Student: The target is [ribosomal protein bS18]-alanine N-acetyltransferase from Pseudomonadota.

Target sequence: MTDLFKVLPMTAAHLDEVVRIEALSFYEPWSSASVESSLNKDGCFVAVDSSDTVVGYLIFSYIFDEGELLRIAVHPLHKRKGIASLLIRQMLNEAKARNIKHWFLEVRASNSPAIRIYEKFGFTVMGRRKSYYKGPHGKEDAITMHLNGS

Starting minibinder: SRKEELLELIEEALEEMIDELAENGMLDSDLDKVRRAIRRMEILIENSDDFEEIIEIVERAQERLERKYPKFKRIVKKFFKRVFALVRRILQ

The predicted pose of the binder on its target:
């Protein structure tokens, strides 16, 4: 293995690197305060390289038997290395420990690479919202996907 | 259709709730979570033809948001009172 990545629980020490990737990845990035608030409330993971540099992260929320993937990003220089899949696998492993039976997510309709990854994990489309996401070229539809985790 | 009208009115109510939550200090990440929860509720409503099932969908959404955000329970409860009234007026 020439590229070795591992998934760790996110901590405050990772916050600056996560916020940097957030700013690179989203048209409307979360504030530092929002990411920090999730550390105390939500499921938060980072992916790190062999030097312990953060190369990706995932934030999910949960209540009762439902989980929702809220944020996932991979540093642009590390895309197409399976990092998103590692993060998603870790999130789904939490399902067993937390008795989560249903997963949800929202994704831009044009984000075919992400949709294909989610479909490989068993997510299926449950709904679509027109003109939901803001972007540099106007608004775009959102797709809501569901995974029955039991 | 009646269901399209209902969903549009729920979206209007949602924006009013979001404004009030923001004014009362809810962080952007939590506002996003509230929006996602209501959109999921709307999709479930759209996919159901059973009035009693739709009532249960709305009740479950309310329970989840009030449990998740107890400090904002008054604002969340006000929104759901409006949603229940809309569902009964338009679909019953």
């Amino acid at each position: 293995m020439t590229d070795l990545f591992k998934v760790l629980p996110m901590t405050a020490a990772h916050l600056d690197e996560v916020v940097r990737i957030e700013a690179l990845s989203f048209y409307e990035p979360w504030s530092s305060a929002s990411v920090e608030s999730s550390l105390n409330k939500d499921g938060c993971f980072v992916a790190v390289d062999s030097s312990d540099t953060v190369v990706g992260y995932l934030i999910f929320s949960y209540i009762f038997d439902e989980g929702e993937l809220l944020r996932i990003a991979v540093h642009p220089l590390h895309k197409r290395k399976g990092i998103a899949s590692l993060l998603i696998r870790q999130m789904l492993n939490e399902a067993k420990a937390r008795n989560i039976k249903h997963w949800f997510l929202e994704v831009r309709a044009s984000n075919s690479p992400a949709i294909r990854i989610y479909e490989k994990f068993g997510f299926t489309v449950m709904g679509r919202r027109k003109s939901y996401y803001k972007g540099p070229h106007g608004k775009e539809d959102a797709i809501t996907m569901h995974l029955n985790g039991s | 259709s009646r269901k399209e009208e209902l969903l549009e009115l729920i979206e209007e109510a949602l924006e009013e709730m979001i404004d009030e939550l923001a004014e009362n200090g809810m962080l952007d990440s939590d506002l996003d979570k509230v929006r996602r929860a209501i959109r999921r509720m709307e999709i479930l409503i759209e996919n159901s033809d059973d009035f009693e099932e739709i009532i249960e969908i709305v009740e479950r959404a309310q329970e989840r948001l009030e449990r998740k955000y107890p400090k904002f329970k008054r604002i969340v409860k006000k929104f759901f009172k409006r949603v229940f009234a809309l569902v009964r007026r338009i679909l019953q």

All structures and outcomes here are computed predictions, not measurements.

The first mutant has Lys33Ala and Arg40Glu. Binder Lys33 forms a salt bridge with target Asp42, and Arg40 with target Glu66 and Glu68. Is this a better or a worse binder?

Tutor: A far worse one, by prediction, with no reliable bound position. Losing both positive charges and placing an acid beside the target's glutamates probably spoils the charge match, though neither change is tested alone.

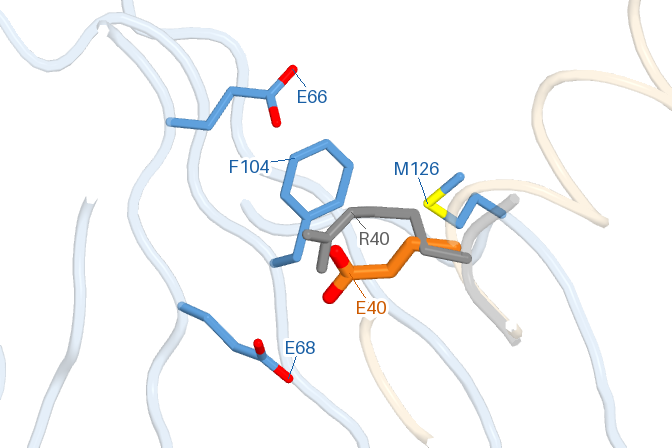
Arg40Glu is shown by target Glu66, Glu68 and Phe104, with the old side chain gray, the new one orange and target residues blue. Only one of the repeated predictions is pictured each time, with dashes for its possible hydrogen bonds; the text goes by what most predictions agree on, which may be fewer bonds.

Student: In the starting design, Ile43 rests against target Met126, Gly127 and Thr144. Which way does affinity move with Ile43Asp?

Tutor: Sharply downward, in the prediction, and no convincing complex emerges. This patch probably needs a nonpolar partner, since burying a charged aspartate is costly.

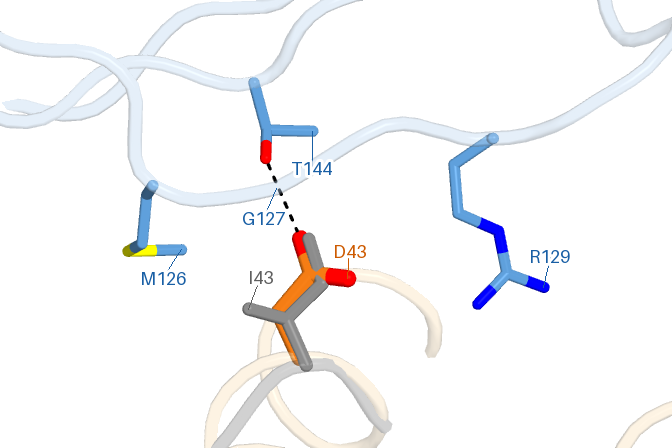
Ile43Asp is shown with target Met126, Gly127, Arg129 and Thr144.

Student: Binder Ala37 has no lasting contact with the target. What does Ala37Arg do to predicted binding?

Tutor: Improvement, and a large one. Arg37 forms a salt bridge with target Glu66, apparently reaching from the second helix to an acid that alanine cannot use. This becomes the best design so far.

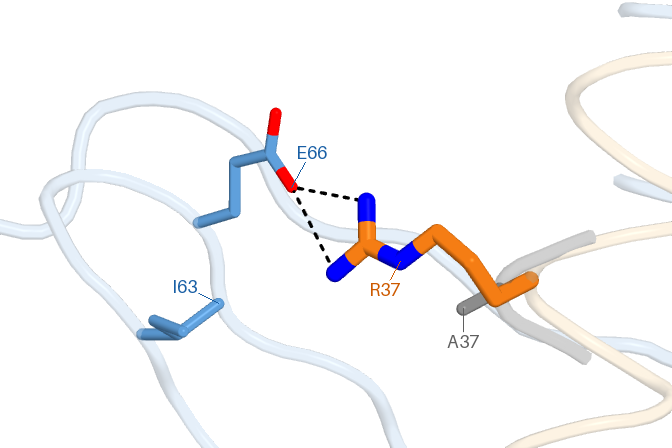
Ala37Arg is shown with target Ile63 and Glu66.

Student: On that design, Arg39 pairs with target Glu106, Ile43 covers the patch around target Met126, and Lys68 hydrogen-bonds to the backbone of target Tyr62. Would Arg39Trp, Ile43Val and Lys68Arg together hold the target more firmly?

Tutor: No, much less firmly, as modelled. Trp39 lies against target Arg129 and Tyr132 but loses the salt bridge, while Val43 reaches only Met126. Arg68 trades its hydrogen bond for a bridge to target Asp42. The losses seem to outweigh the gains, but the blame cannot be divided.

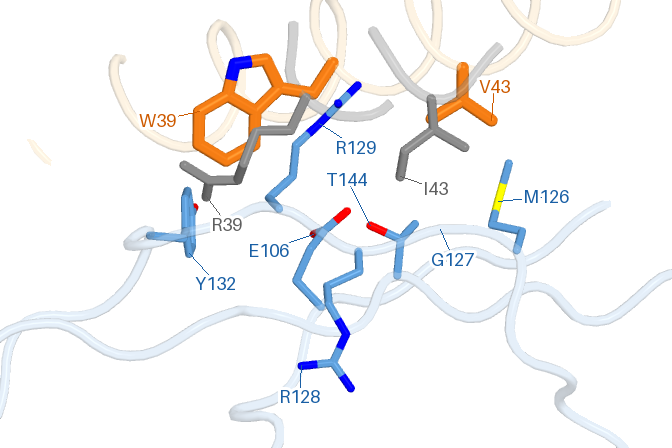
Arg39Trp and Ile43Val are shown with target Glu106, Met126, Arg129 and Tyr132.

Student: Binder Ser29 touches target Trp30 and Ser34, while Arg36 pairs with target Glu68 and hydrogen-bonds to the target backbone at Leu69 and Leu70. Do Ser29Gln and Arg36Val make a better or a worse binder?

Tutor: A far worse one is predicted, with no dependable placement. Valine cannot supply arginine's polar bonds, and glutamine may crowd a tight spot. Either could be responsible.

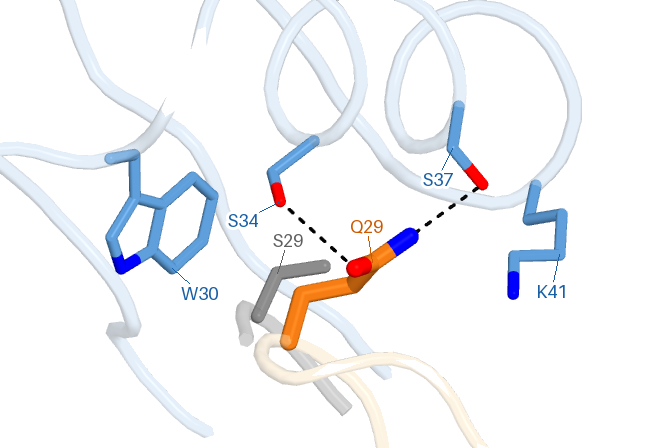
Ser29Gln is shown with target Trp30, Ser34, Ser37 and Lys41.

Student: Binder Arg40 bridges to target Glu68 and leans on target Phe104 and Met126. Where does affinity go with Arg40Leu?

Tutor: Steeply downward, as computed. Leucine keeps both nonpolar neighbors but loses the salt bridge, which suggests that packing alone is not enough here.

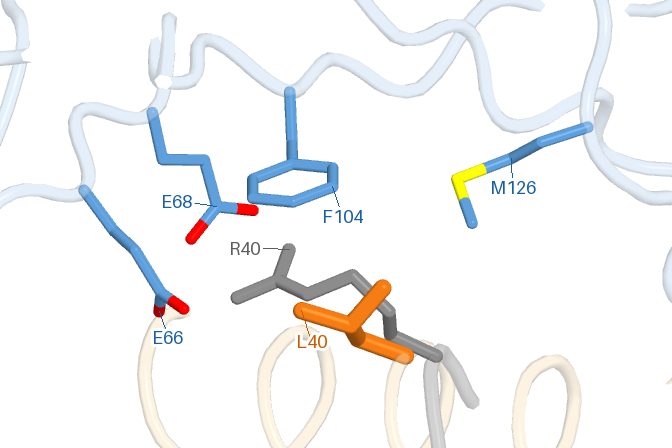
Arg40Leu is shown with target Glu66, Glu68, Phe104 and Met126.

Student: Binder Glu11, on the first helix, touches target Tyr132, while Phe80, on the fourth, makes no consistent target contact. How would you sum up Glu11Asp with Phe80Ile?

Tutor: A predicted improvement, and both changes join the best design so far. Asp11 forms a salt bridge with target Arg129, and Ile80 stays out of the interface. The bridge is the likelier cause, though an effect of Ile80 within the binder cannot be excluded.

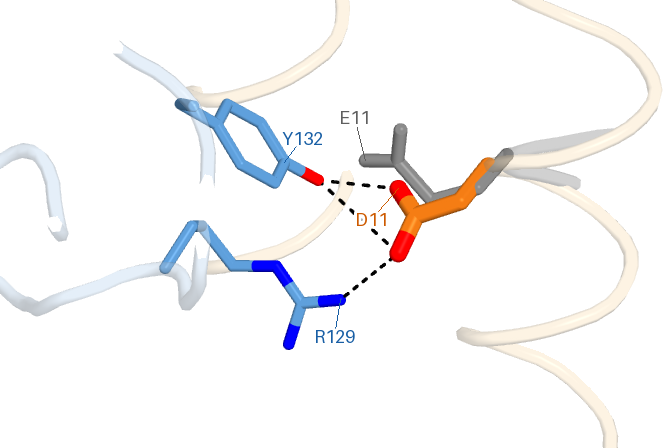
Glu11Asp is shown with target Arg129 and Tyr132.

Student: Binder Arg37 pairs with target Glu66. Would Arg37Glu give a firmer hold?

Tutor: No, a looser one is expected. Glu37 finds no stable partner, and a new bridge from binder Asp32 to target Arg71 does not compensate. This supports the idea that position 37 benefits from a positive charge near Glu66.

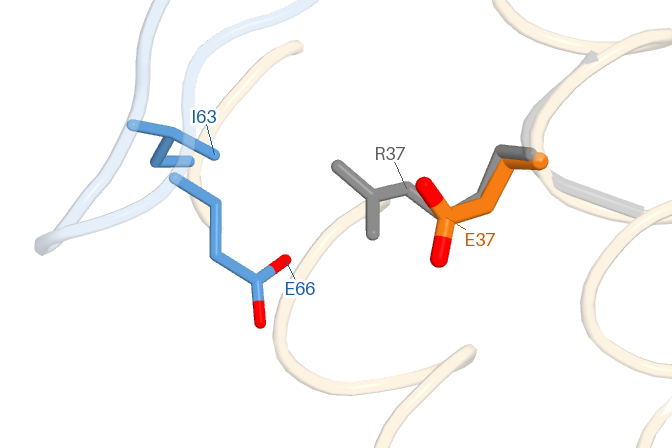
Arg37Glu is shown with target Ile63 and Glu66.

Student: Binder Asp32 sits near the like charge of target Glu106, and Arg40 still pairs with target Glu68. Is the binder better or worse with Asp32Glu and Arg40Tyr?

Tutor: Worse, the prediction says. Glu32 gains a hydrogen bond to target Trp30 and a bridge to target Arg71. Tyr40, like leucine, meets target Phe104 and Met126 without the Glu68 bridge, and binder Asp28 loses its hydrogen bonds. Those losses probably dominate.

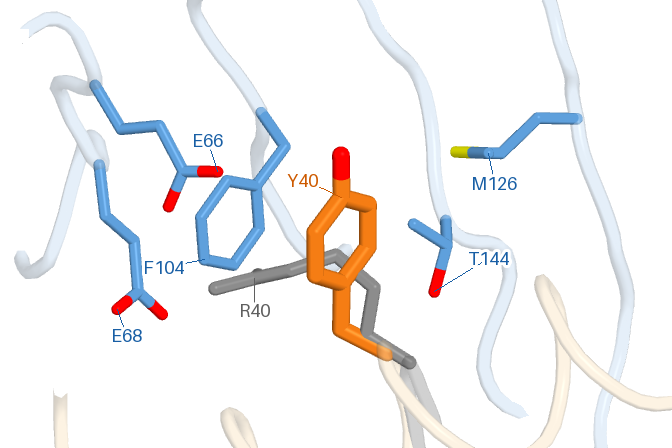
Arg40Tyr is shown with target Glu68, Phe104, Met126 and Thr144.

Student: Binder Glu42 forms a salt bridge with target Arg129, and Asp32 is again near target Glu106. Which way do Asp32Ser and Glu42Arg move affinity?

Tutor: Far downward, as modelled. Ser32 makes no lasting contact, Arg42 puts a positive charge beside Arg129, and binder Asp28 again loses its hydrogen bonds. Repulsion is a plausible cause, although the change at 32 may contribute.

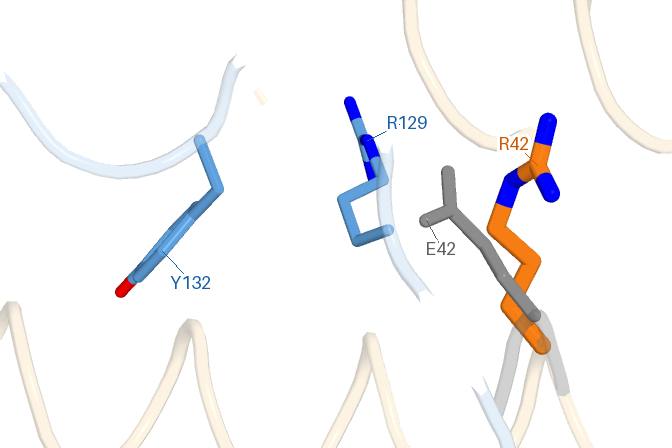
Glu42Arg is shown with target Arg129 and Tyr132.

Student: Binder Asp11 and Arg37 bridge to target Arg129 and Glu66 respectively, and binder Glu63 touches target Phe64. What is your verdict on Asp11Glu, Arg37Lys and Glu63Lys?

Tutor: Decline, in predicted binding. Lys63 still touches Phe64, but Glu11 and Lys37 only graze the target, and both bridges vanish. Keeping the charge is apparently not enough when length and shape differ.

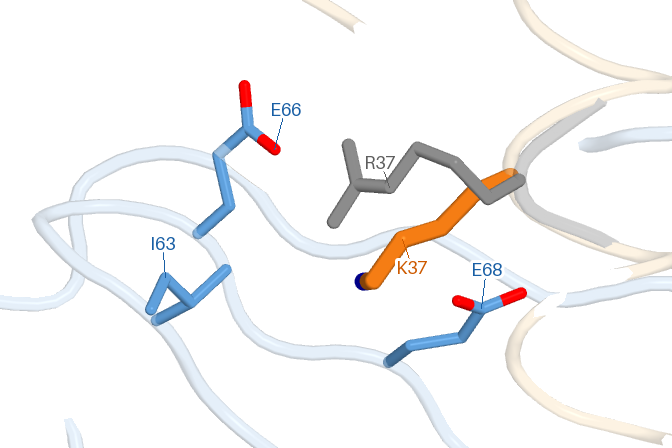
Arg37Lys is shown with target Ile63, Glu66 and Glu68.

Student: Binder Glu8 has no regular target partner, Ser29 sits against target Trp30 and Ser34, and Lys68 contacts target Tyr62 and Ile63. Would Glu8Asp, Ser29Gly and Lys68Leu grip more firmly?

Tutor: Yes, more firmly by prediction, so all three enter the best design so far. Asp8 bridges to target Lys130, Gly29 keeps the backbone hydrogen bond to Ser34, and Leu68 retains only Ile63. Binder Asp32 gains a hydrogen bond to Trp30, perhaps because glycine makes room, while binder Arg36 loses its bridge to target Glu68. No single change can be given the credit.

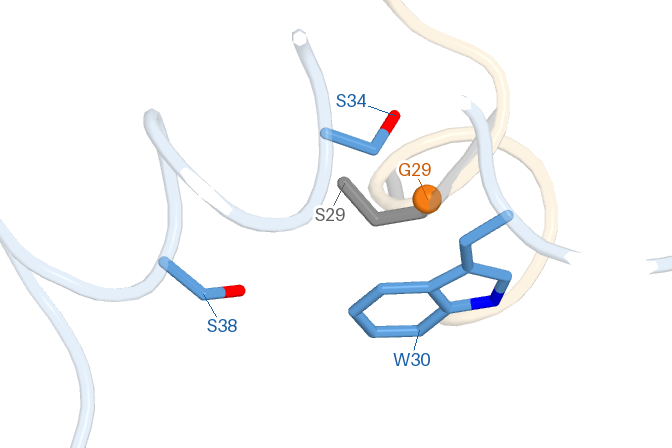
Ser29Gly is shown with target Trp30, Ser34 and Ser38.

Student: Binder Glu42 pairs with target Arg129, whereas binder Glu52 has no steady partner across the interface. Do Glu42Gln and Glu52Asp make it better or worse?

Tutor: Neither; predicted binding stays comparable, and the changes are not kept. Gln42 still lies against Arg129 without the salt bridge, and Asp52 remains uninvolved. That bridge seems dispensable, so its loss alone is unlikely to explain the mutant with Glu42Arg.

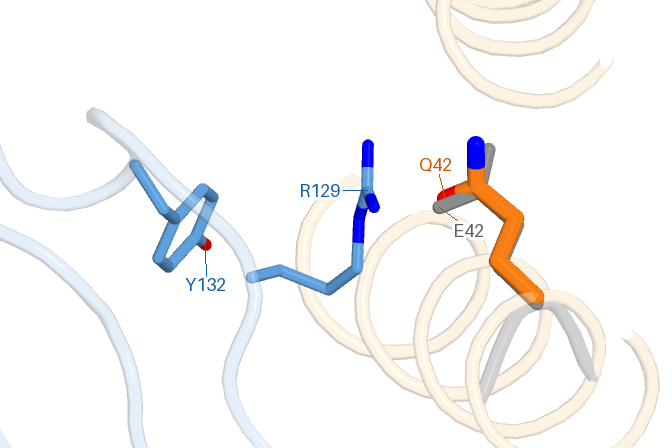
Glu42Gln is shown with target Arg129 and Tyr132.

Student: Binder Asp28 hydrogen-bonds to target Ser31 and Ser34, Arg37 pairs with target Glu66, and Glu46 brushes target Arg128. How does affinity move with Asp28Ser, Arg37Ile and Glu46Gln?

Tutor: Downward, as computed. Ser28 holds only Ser34, Ile37 loses touch with the target, and Gln46 remains marginal. The missing bonds to Ser31 and Glu66 are the probable cost.

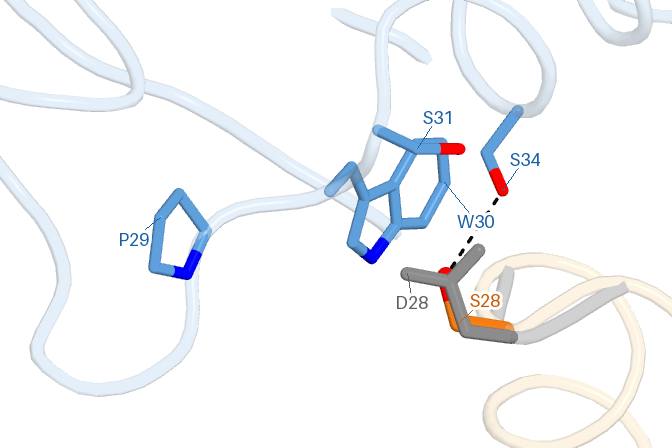
Asp28Ser is shown with target Pro29, Trp30, Ser31 and Ser34.

Student: Starting from those same contacts of binder Asp28 and Arg37, what word describes Asp28Pro with Arg37Ser?

Tutor: Decline, predicted to be large. Pro28 hardly reaches target Ser34, and Ser37 has no stable contact. Proline's side chain cannot hydrogen-bond to the serines, which may compound the loss of the bridge to target Glu66.

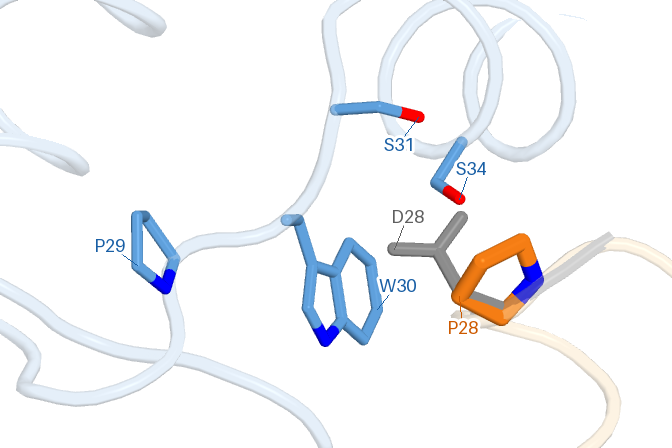
Asp28Pro is shown with target Pro29, Trp30, Ser31 and Ser34.

Student: Binder Asp30 bridges to target Lys41, and Ile43 nestles among target Met126, Gly127, Arg129 and Thr144. Would Asp30Gly with Ile43Glu hold on more firmly?

Tutor: No, far less firmly in the prediction, which yields no trustworthy bound arrangement. An acid at 43 again seems a poor match, though glycine at 30 also removes a charge and may loosen the helix.

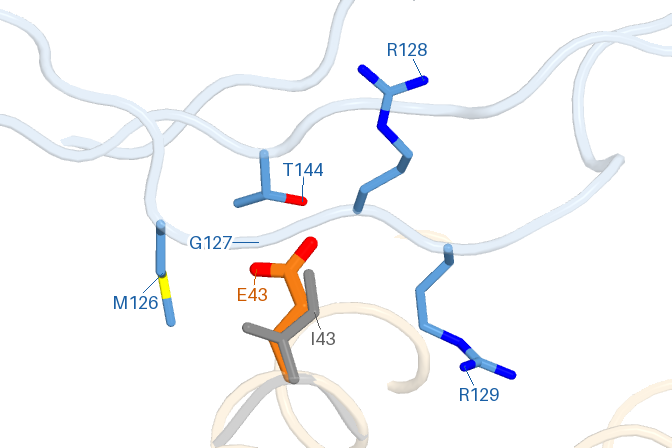
Ile43Glu, laid onto the earlier design's pose, is shown with target Met126, Gly127, Arg129 and Thr144.

Student: Binder Arg36 bonds to the backbone of target Leu69 and Leu70, and Glu42 pairs with target Arg129. Is the binder better or worse with Arg36Lys and Glu42Gln?

Tutor: Neither; it is modelled as comparable, and the best design so far stands. Lys36 keeps the Leu70 hydrogen bond and contact with target Glu106, while Gln42 rests on Arg129. Lysine appears to do enough of arginine's job here.

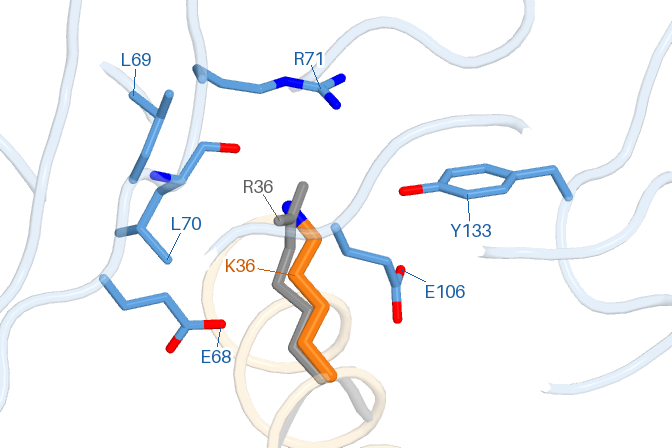
Arg36Lys is shown with target Glu68, Leu69, Leu70, Arg71 and Glu106.

Student: Which design comes out best overall?

Tutor: The one carrying Glu8Asp, Glu11Asp, Ser29Gly, Ala37Arg, Lys68Leu and Phe80Ile. It is predicted to bind far better than the start, with a confidently modelled interface.

Final sequence: SRKEELLDLIDEALEEMIDELAENGMLDGDLDKVRRRIRRMEILIENSDDFEEIIEIVERAQERLERLYPKFKRIVKKFIKRVFALVRRILQ

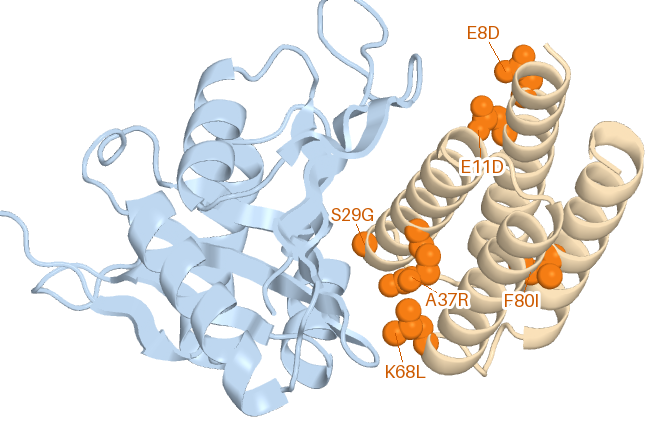
The final complex is shown with the target pale blue, the binder pale orange and side chains that differ from the start as orange spheres.

Student: What does this target want from a binder?

Tutor: The predictions favor a second helix that presents positive side chains to the target's acids. The clearest cases are binder Arg37 against target Glu66 and Arg40 against target Glu68. Binder Lys33 and Arg39 pair with target Asp42 and Glu106, though neither is tested alone, and binder position 36 appears to accept arginine or lysine for bonding to the target backbone. Binder position 43 favors nonpolar isoleucine against the patch around target Met126.

On the evidence of combined changes, they also favor binder aspartates at 8 and 11 for target Lys130 and Arg129, Asp28 for target Ser31 and Ser34, and a small residue at binder position 29. They argue against giving the binder an acid at 37, 40 or 43, a hydrophobic replacement for Arg40, and probably a positive charge at 42, where glutamate and glutamine both serve.